Client: Which surface of the target does this nanobody cover?

Consultant: The target is a bacterial toxin, and the binder covers the end of a helix, the loop after it, and neighbouring strands. Every structure and binding verdict here comes from computation, not experiment.

Client: These are the sequences, numbered sequentially rather than by an antibody scheme.

Target: MNIVFDELKNRKLKKERNVTFEMVIEKMAKGEILLDFEHPNKEKYPNQRIMVIELNGYPCCVPYIQTNDEIVLKTIFPDRRFKKLLKKGDKP

Starting binder: QVQLVESGGGLVQAGGSLRLSCAASGYTSRINSMGWFRQAPGKEREGVAAMLLIFDRALYADSVKGRFTISRDKGKNTVYLQMDSLKPEDTATYYCAAGTSFSRFKNYNHWGQGTQVTVSS

Modelled complex:
Amino acid sequence: MNIVFDELKNRKLKKERNVTFEMVIEKMAKGEILLDFEHPNKEKYPNQRIMVIELNGYPCCVPYIQTNDEIVLKTIFPDRRFKKLLKKGDKP
Amino acid sequence: QVQLVESGGGLVQAGGSLRLSCAASGYTSRINSMGWFRQAPGKEREGVAAMLLIFDRALYADSVKGRFTISRDKGKNTVYLQMDSLKPEDTATYYCAAGTSFSRFKNYNHWGQGTQVTVSS
Repeated sequence: MNIVFDELKNRKLKKERNVTFEMVIEKMAKGEILLDFEHPNKEKYPNQRIMVIELNGYPCCVPYIQTNDEIVLKTIFPDRRFKKLLKKGDKP
Repeated sequence: QVQLVESGGGLVQAGGSLRLSCAASGYTSRINSMGWFRQAPGKEREGVAAMLLIFDRALYADSVKGRFTISRDKGKNTVYLQMDSLKPEDTATYYCAAGTSFSRFKNYNHWGQGTQVTVSS
């Protein structure tokens, strides 16, 4: 099973948001995922899930699709709704 | 549906060893992690060891590091917990769990029935 992403999107994320899909993959490999849930809009995104991870000290959502052969990372965006999941006083 | 079948529990003297196994069956293509949890009477269920299947990566609770080893059959959704140097405080019901997420000891949505491990002093 492979983890894949759009390279142009990744470069844009690095330039505009200082995050990359490689950072996401490192968190996944360490099991450092705060939440993982089905996309709430199942009609528009029927097979999409969202991971919540801490990147650069801030909670970020990472929408993804999993097929039998691949995990496709779609984007990364900060989301203040998940700030309570970060450890108080232990933030990196 | 995913079903988890545990085996290998029992009674053992302190210092001894046991090996637990857990086989997953059904629609297992979306299982990304499998692991072991335990619960002693009057205590909360706690994570013991987990395998992140894509990364072939083992994660352990601090209380079992160096004594317990999680492993799996390559190409199968079967995991094993080798428990060495067992202590009376390891006495608990041990549960196999599986999840679609990559969380360390969180967001497991499939659970076995549990197998009893009793360590006598």

What do the binder edits R30Y, L59Y and N109D do?

Consultant: They give a large predicted gain, and this mutant becomes the working design. In CDR1, Arg30 only grazes target Gln66, whereas Tyr30 rests against Thr67. In CDR2, Leu59 hardly reaches the target, but Tyr59 lies against its Lys30 and hydrogen-bonds to the Ala29 backbone, using both ring and hydroxyl. Position 109 has no lasting contact either way.

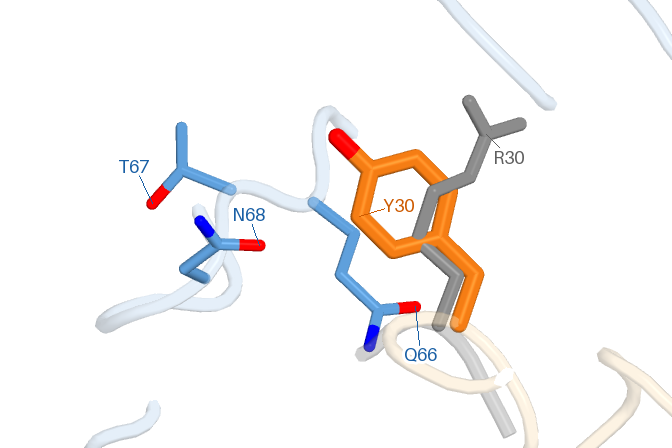
R30Y near target Gln66, Thr67 and Asn68, with old side chains gray, new ones orange and target residues blue. Each close-up shows one of several predicted models, with close polar atoms joined by dashes; the text follows the consensus of the predictions, so the two can differ.

Client: What about Y30R, S33T and Y59L?

Consultant: That mutant scores far below the working design. Both tyrosines' contacts go, and binder position 33 stays out of the interface. Asp109 is still present, which suggests the earlier gain comes from one or both tyrosines.

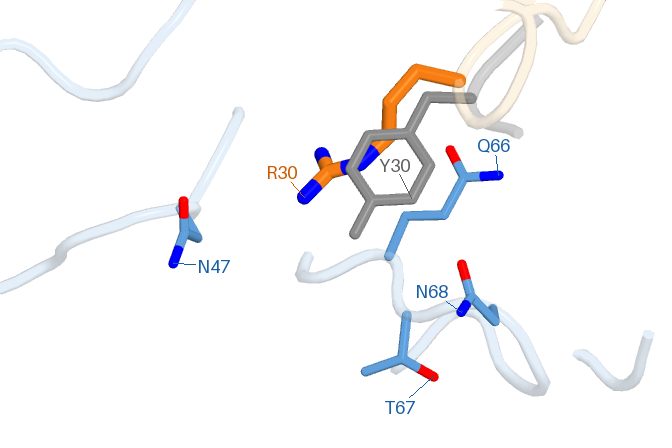
Y30R beside target Asn47, Gln66, Thr67 and Asn68.

Client: And S29H, Y59W and R104Q?

Consultant: They are predicted to diminish binding sharply. His29 adds contacts with target Gln66 and Asn68, but Trp59, lacking a hydroxyl, loses the bond to Ala29. In CDR3, Gln104 gives up Arg104's hydrogen bonds to the target's Lys30 and Gly31 backbone and its salt bridge to Glu32.

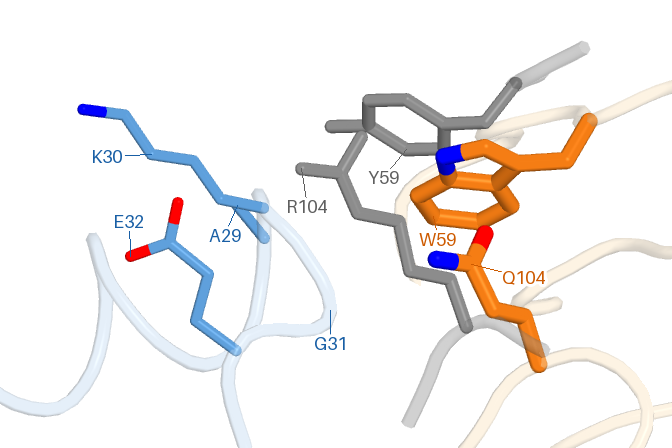
R104Q and Y59W around target Ala29 to Glu32.

Client: How does S101I fare alone?

Consultant: It is predicted to be very damaging. Binder Ser101 sits against target Asp36, and with isoleucine no reliable binding arrangement emerges. A branched, greasy side chain may fit poorly beside that carboxylate.

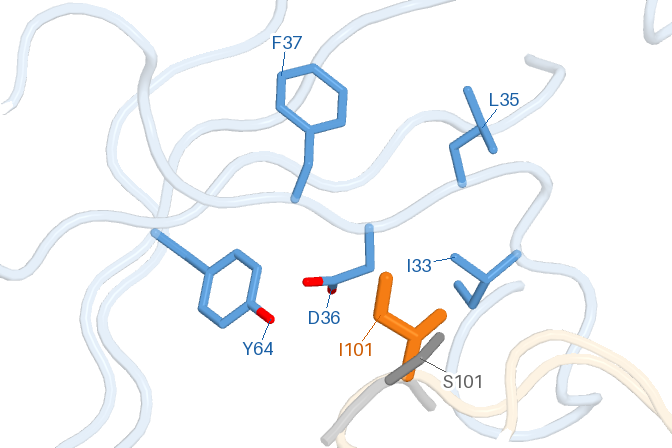
S101I laid onto the earlier pose, near target Ile33, Leu35, Asp36 and Tyr64.

Client: Suppose we take I54L, S101P and F105L?

Consultant: The result is a large predicted loss. Leu54 keeps target Met1 and trades Ile71 for Ile3, while Pro101 still meets Asp36. Leu105 loses Phe105's contact with target Pro92, and binder Phe102 leaves target Tyr64. No one edit can be singled out.

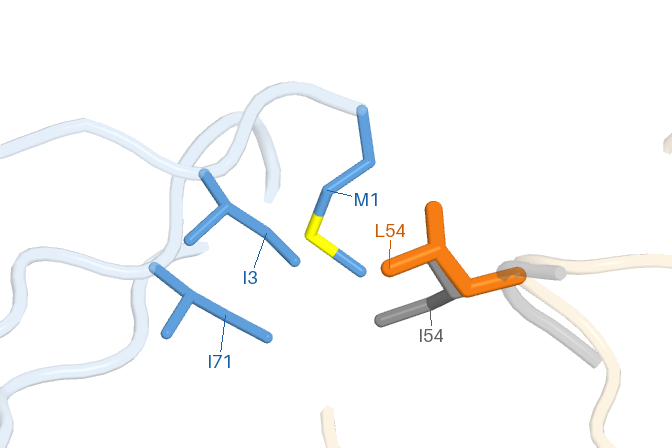
I54L among target Met1, Ile3 and Ile71.

Client: And F105E by itself?

Consultant: It scores far below the working design. The contact with target Pro92 vanishes, and neighbouring Arg104 loses its bonds to target Lys30 and Glu32. The aromatic ring may help position this loop in a way glutamate cannot.

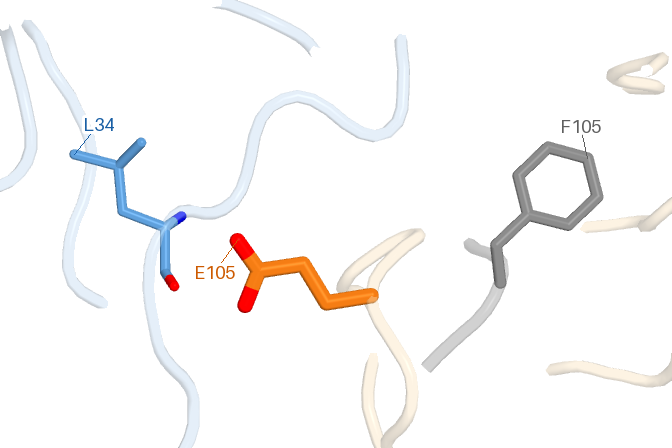
F105E near target Leu34, with the old binder laid onto the new pose.

Client: What happens with L52I, S101Y and K106Y?

Consultant: A predicted loss follows. Tyr101 touches target Leu35 and bonds to the Asp36 backbone, so bulk can fit there. But Ile52 loses target Ala29, and Tyr106 swaps Lys106's Leu34 contact and Asp90 salt bridge for a bond to the Ile33 backbone. Binder Arg104 also loses its backbone bond to Gly31.

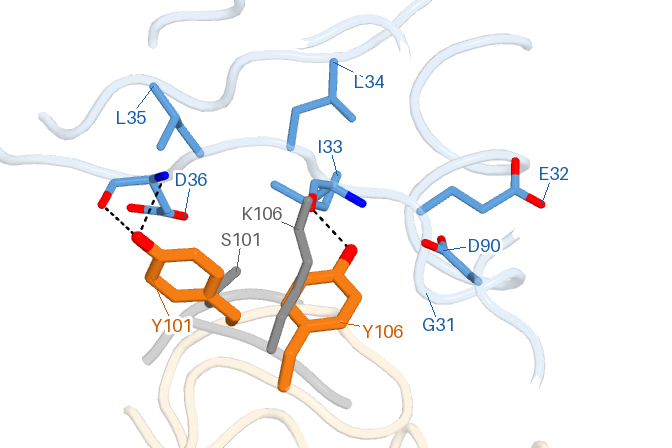
K106Y and S101Y along target Gly31 to Asp36, with Asp90.

Client: How about T100D, S101H and K106R?

Consultant: Together they are predicted to be severely damaging, and the binder finds no dependable placement. Previously Thr100 brushes target Arg49 and Tyr64, Ser101 meets Asp36, and Lys106 pairs with Asp90. Which replacement is responsible is unclear.

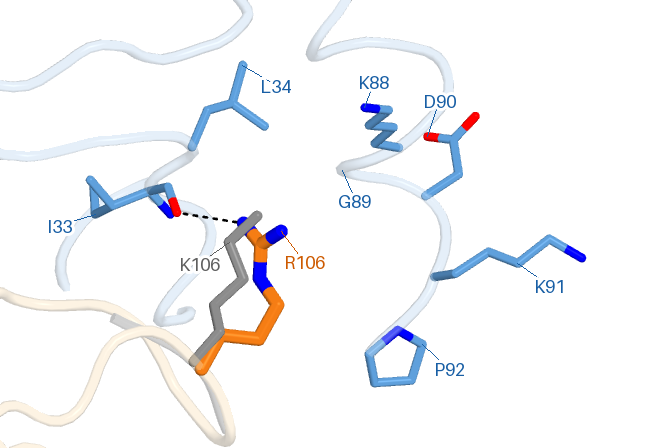
K106R near target Ile33, Leu34 and Lys88 to Pro92.

Client: What does N107I do?

Consultant: It is predicted to boost binding and joins the working design. Binder Asn107 only skims the target, whereas isoleucine nestles against its Ile33 and Leu35, and binder Ser103 also settles against Ile33. Covering this hydrophobic patch apparently outweighs Lys106 losing its Leu34 contact and Asp90 salt bridge.

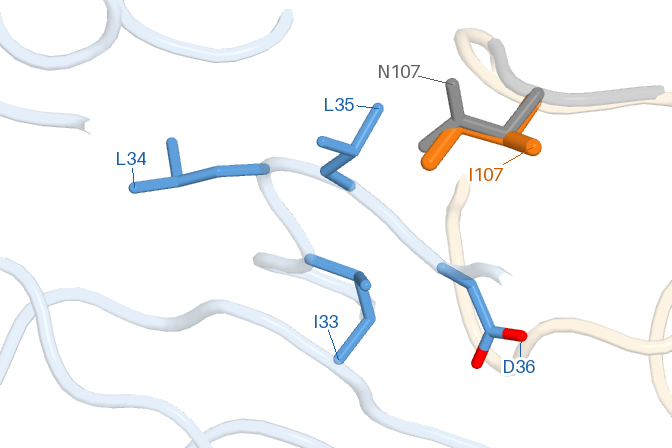
N107I beside target Ile33 to Asp36.

Client: And R57G, F102L and S103Y?

Consultant: They bring a steep predicted loss, with no trustworthy complex. Beforehand, Arg57 leans on target Ala29, Ser103 on Ile33, and Phe102 spans Met28, Ile33, Tyr64 and Ile71. Leucine may underfill that hydrophobic site, though the other edits could matter as much.

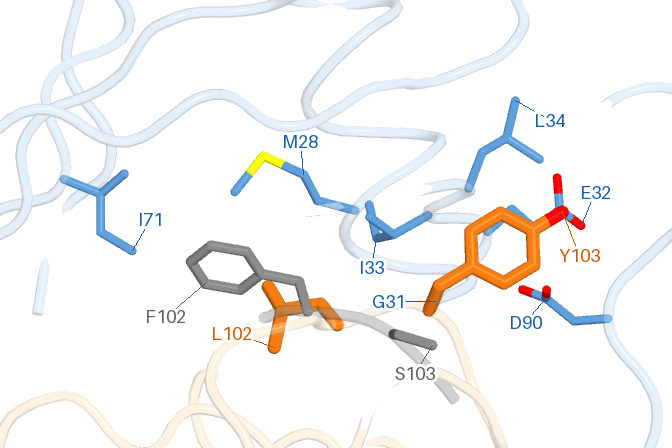
F102L and S103Y laid onto the earlier pose, near target Met28, Ile33 and Ile71.

Client: What of F55Y, S103A and R104N?

Consultant: This mutant scores far lower and cannot be placed with confidence. Binder Phe55 lies against target Ile3, Met28 and Ala29, nonpolar surroundings that may not suit a hydroxyl. Ser103, beside target Ile33, and Arg104, which grips Lys30 to Glu32, are replaced too, so the cause is open.

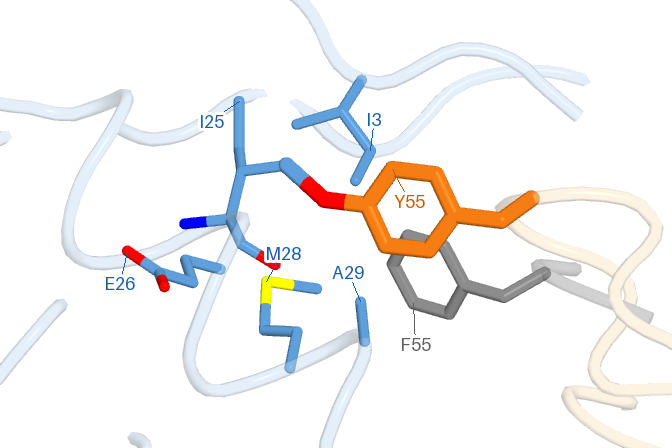
F55Y near target Ile3, Ile25, Met28 and Ala29.

Client: And F55Y with R57L and R104D?

Consultant: They are predicted to diminish binding greatly, leaving no credible pose. Arg57, next to target Ala29, is gone, and Asp104 puts a negative charge where arginine pairs with target Glu32. Since F55Y again comes with an edit at 104, its own effect is unknown.

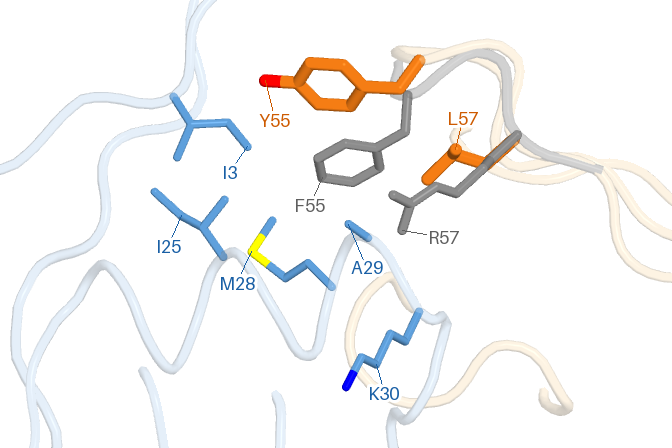
F55Y and R57L laid onto the earlier pose, near target Ile3, Met28, Ala29 and Lys30.

Client: What do I54V, T100Y and K106R give?

Consultant: A predicted gain, so all three enter the working design. Lys106 by now only brushes target Ile33 and Leu34, but arginine, with more hydrogen-bond donors, binds the backbone of both. Val54 keeps target Met1 and exchanges Ile3 for Ile71, and Tyr100, like threonine, scarcely meets Arg49 and Tyr64. Arg106 is a plausible contributor, but is not isolated.

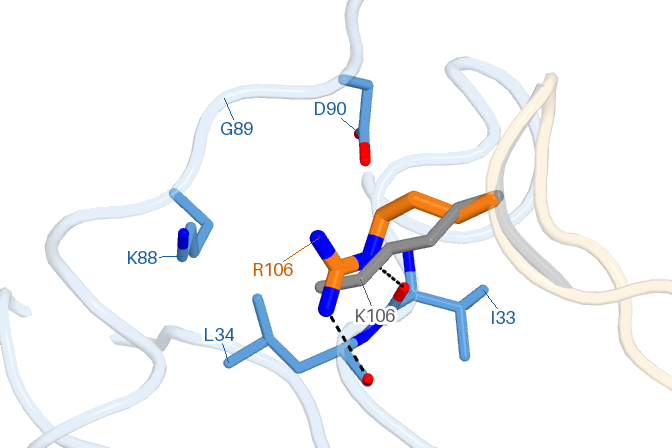
K106R near target Ile33, Leu34 and Asp90.

Client: How do Y30R, Y100T and I107N compare?

Consultant: They score below the working design. Arg30 bonds to target Gln66 but loses Thr67 and approaches the like-charged Arg49, which Thr100 now touches. Asn107 replaces hydrophobic contact with target Ile33 and Leu35 by backbone bonds to Ile33 and Leu34. The new polar contacts seem not to compensate.

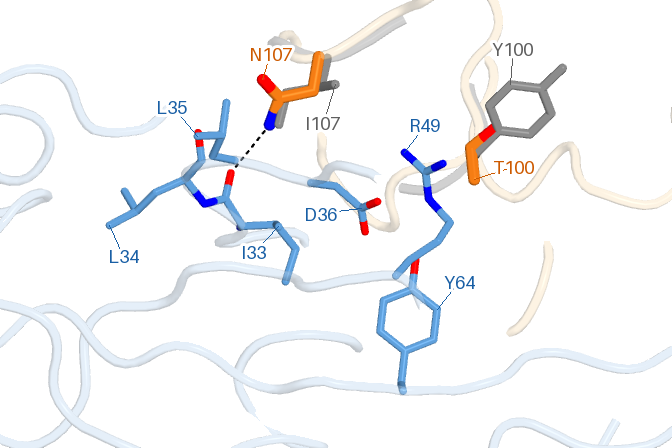
I107N and Y100T near target Ile33 to Asp36, Arg49 and Tyr64.

Client: And Y30Q, L52K and Y59Q?

Consultant: The predicted loss is large, and no convincing complex forms. The rings against target Gln66, Thr67 and Lys30 are removed, and lysine brings a charge to where Leu52 covers target Ala29 and Gly31. Any of these could be costly.

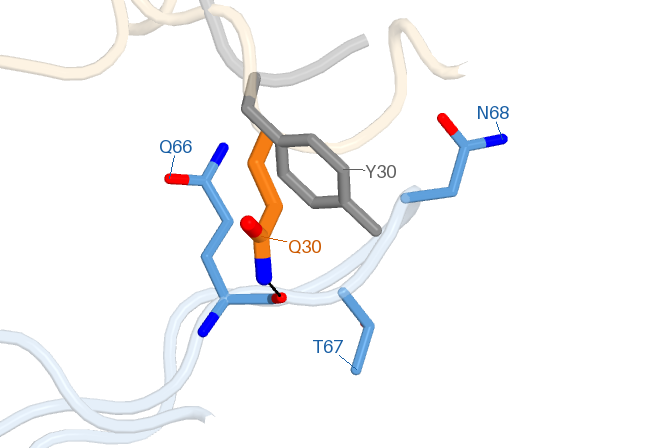
Y30Q beside target Gln66, Thr67 and Asn68.

Client: What about Y30N, L52A and I107P?

Consultant: These are predicted to be highly damaging, with the binder's position left uncertain. Smaller side chains replace those covering target Gln66 and Thr67, Ala29 and Gly31, and Ile33 and Leu35. Proline may also distort CDR3.

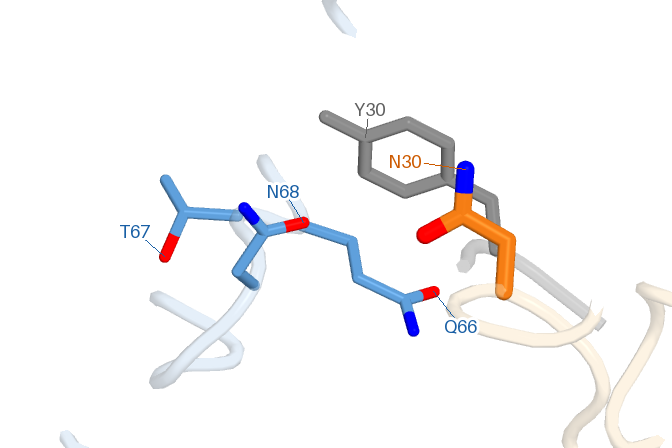
Y30N beside target Gln66, Thr67 and Asn68.

Client: And Y30R, R57N and Y59L?

Consultant: The combination is predicted to diminish binding. Arg30 bonds to the target's Gln66 backbone but loses Thr67. Asn57 keeps Arg57's hydrogen bond to the Ala29 backbone without lying against that residue, and Leu59 loses both Ala29 and Lys30.

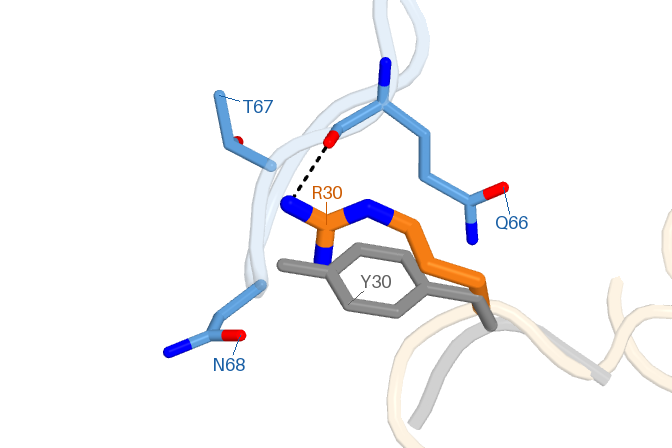
Y30R beside target Gln66, Thr67 and Asn68.

Client: What does S29V do?

Consultant: It is predicted to be tolerated, scoring about level, and the working design stays unchanged. Binder Ser29 grazes target Gln66 and Asn68. Valine rests against Asn68, but binder Arg106 loses its bond to Ile33, perhaps cancelling any benefit.

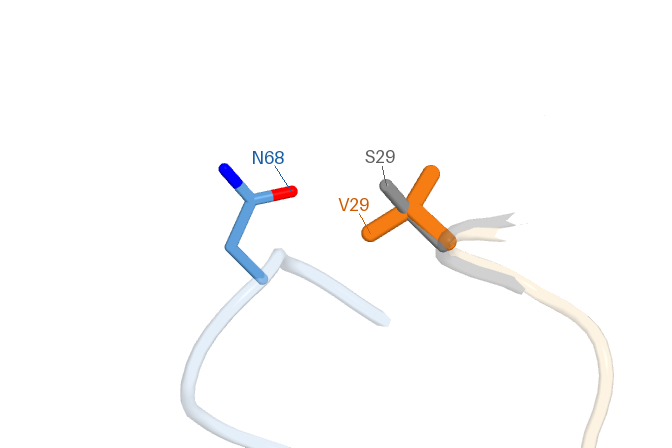
S29V beside target Asn68.

Client: Which design comes out best overall?

Consultant: The one carrying R30Y, I54V, L59Y, T100Y, K106R, N107I and N109D. It scores far above the start, with a confidently predicted interface.

Final binder: QVQLVESGGGLVQAGGSLRLSCAASGYTSYINSMGWFRQAPGKEREGVAAMLLVFDRAYYADSVKGRFTISRDKGKNTVYLQMDSLKPEDTATYYCAAGYSFSRFRIYDHWGQGTQVTVSS

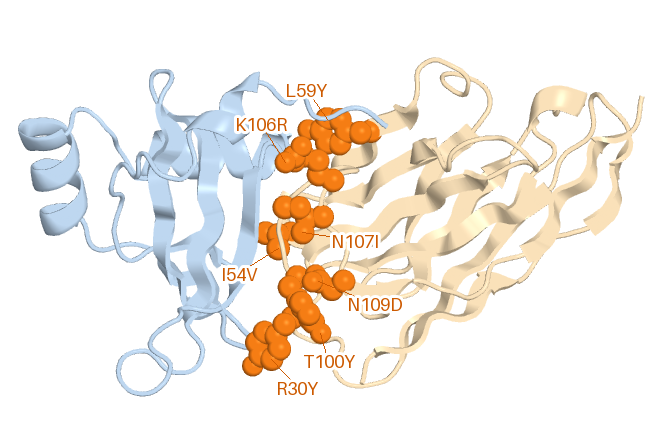
The final complex, with the target pale blue, the binder pale orange and changed side chains as orange spheres.

Client: So what does this target want from a binder?

Consultant: The predictions favor hydrophobic cover with hydrogen bonds to exposed backbone. On the binder, Phe102, Phe55, Val54 and Leu52 cover the nonpolar surface around target Met1, Ile3, Met28, Ala29 and Ile71, and Ile107 extends this to Ile33 and Leu35. Tyr59, Arg57, Arg104 and Arg106 bond to the target backbone between Ala29 and Leu34, while Tyr30 and Asn32 hold the region of target Gln66 and Thr67.

Single edits give the firmest guidance: the predictions favor isoleucine over asparagine at binder position 107, and disfavor isoleucine at 101 and glutamate at 105. More tentatively, since those edits come in groups, they favor keeping both interface tyrosines at 30 and 59, Leu52 and Arg104, and avoiding trades of hydrophobic cover for polar contacts.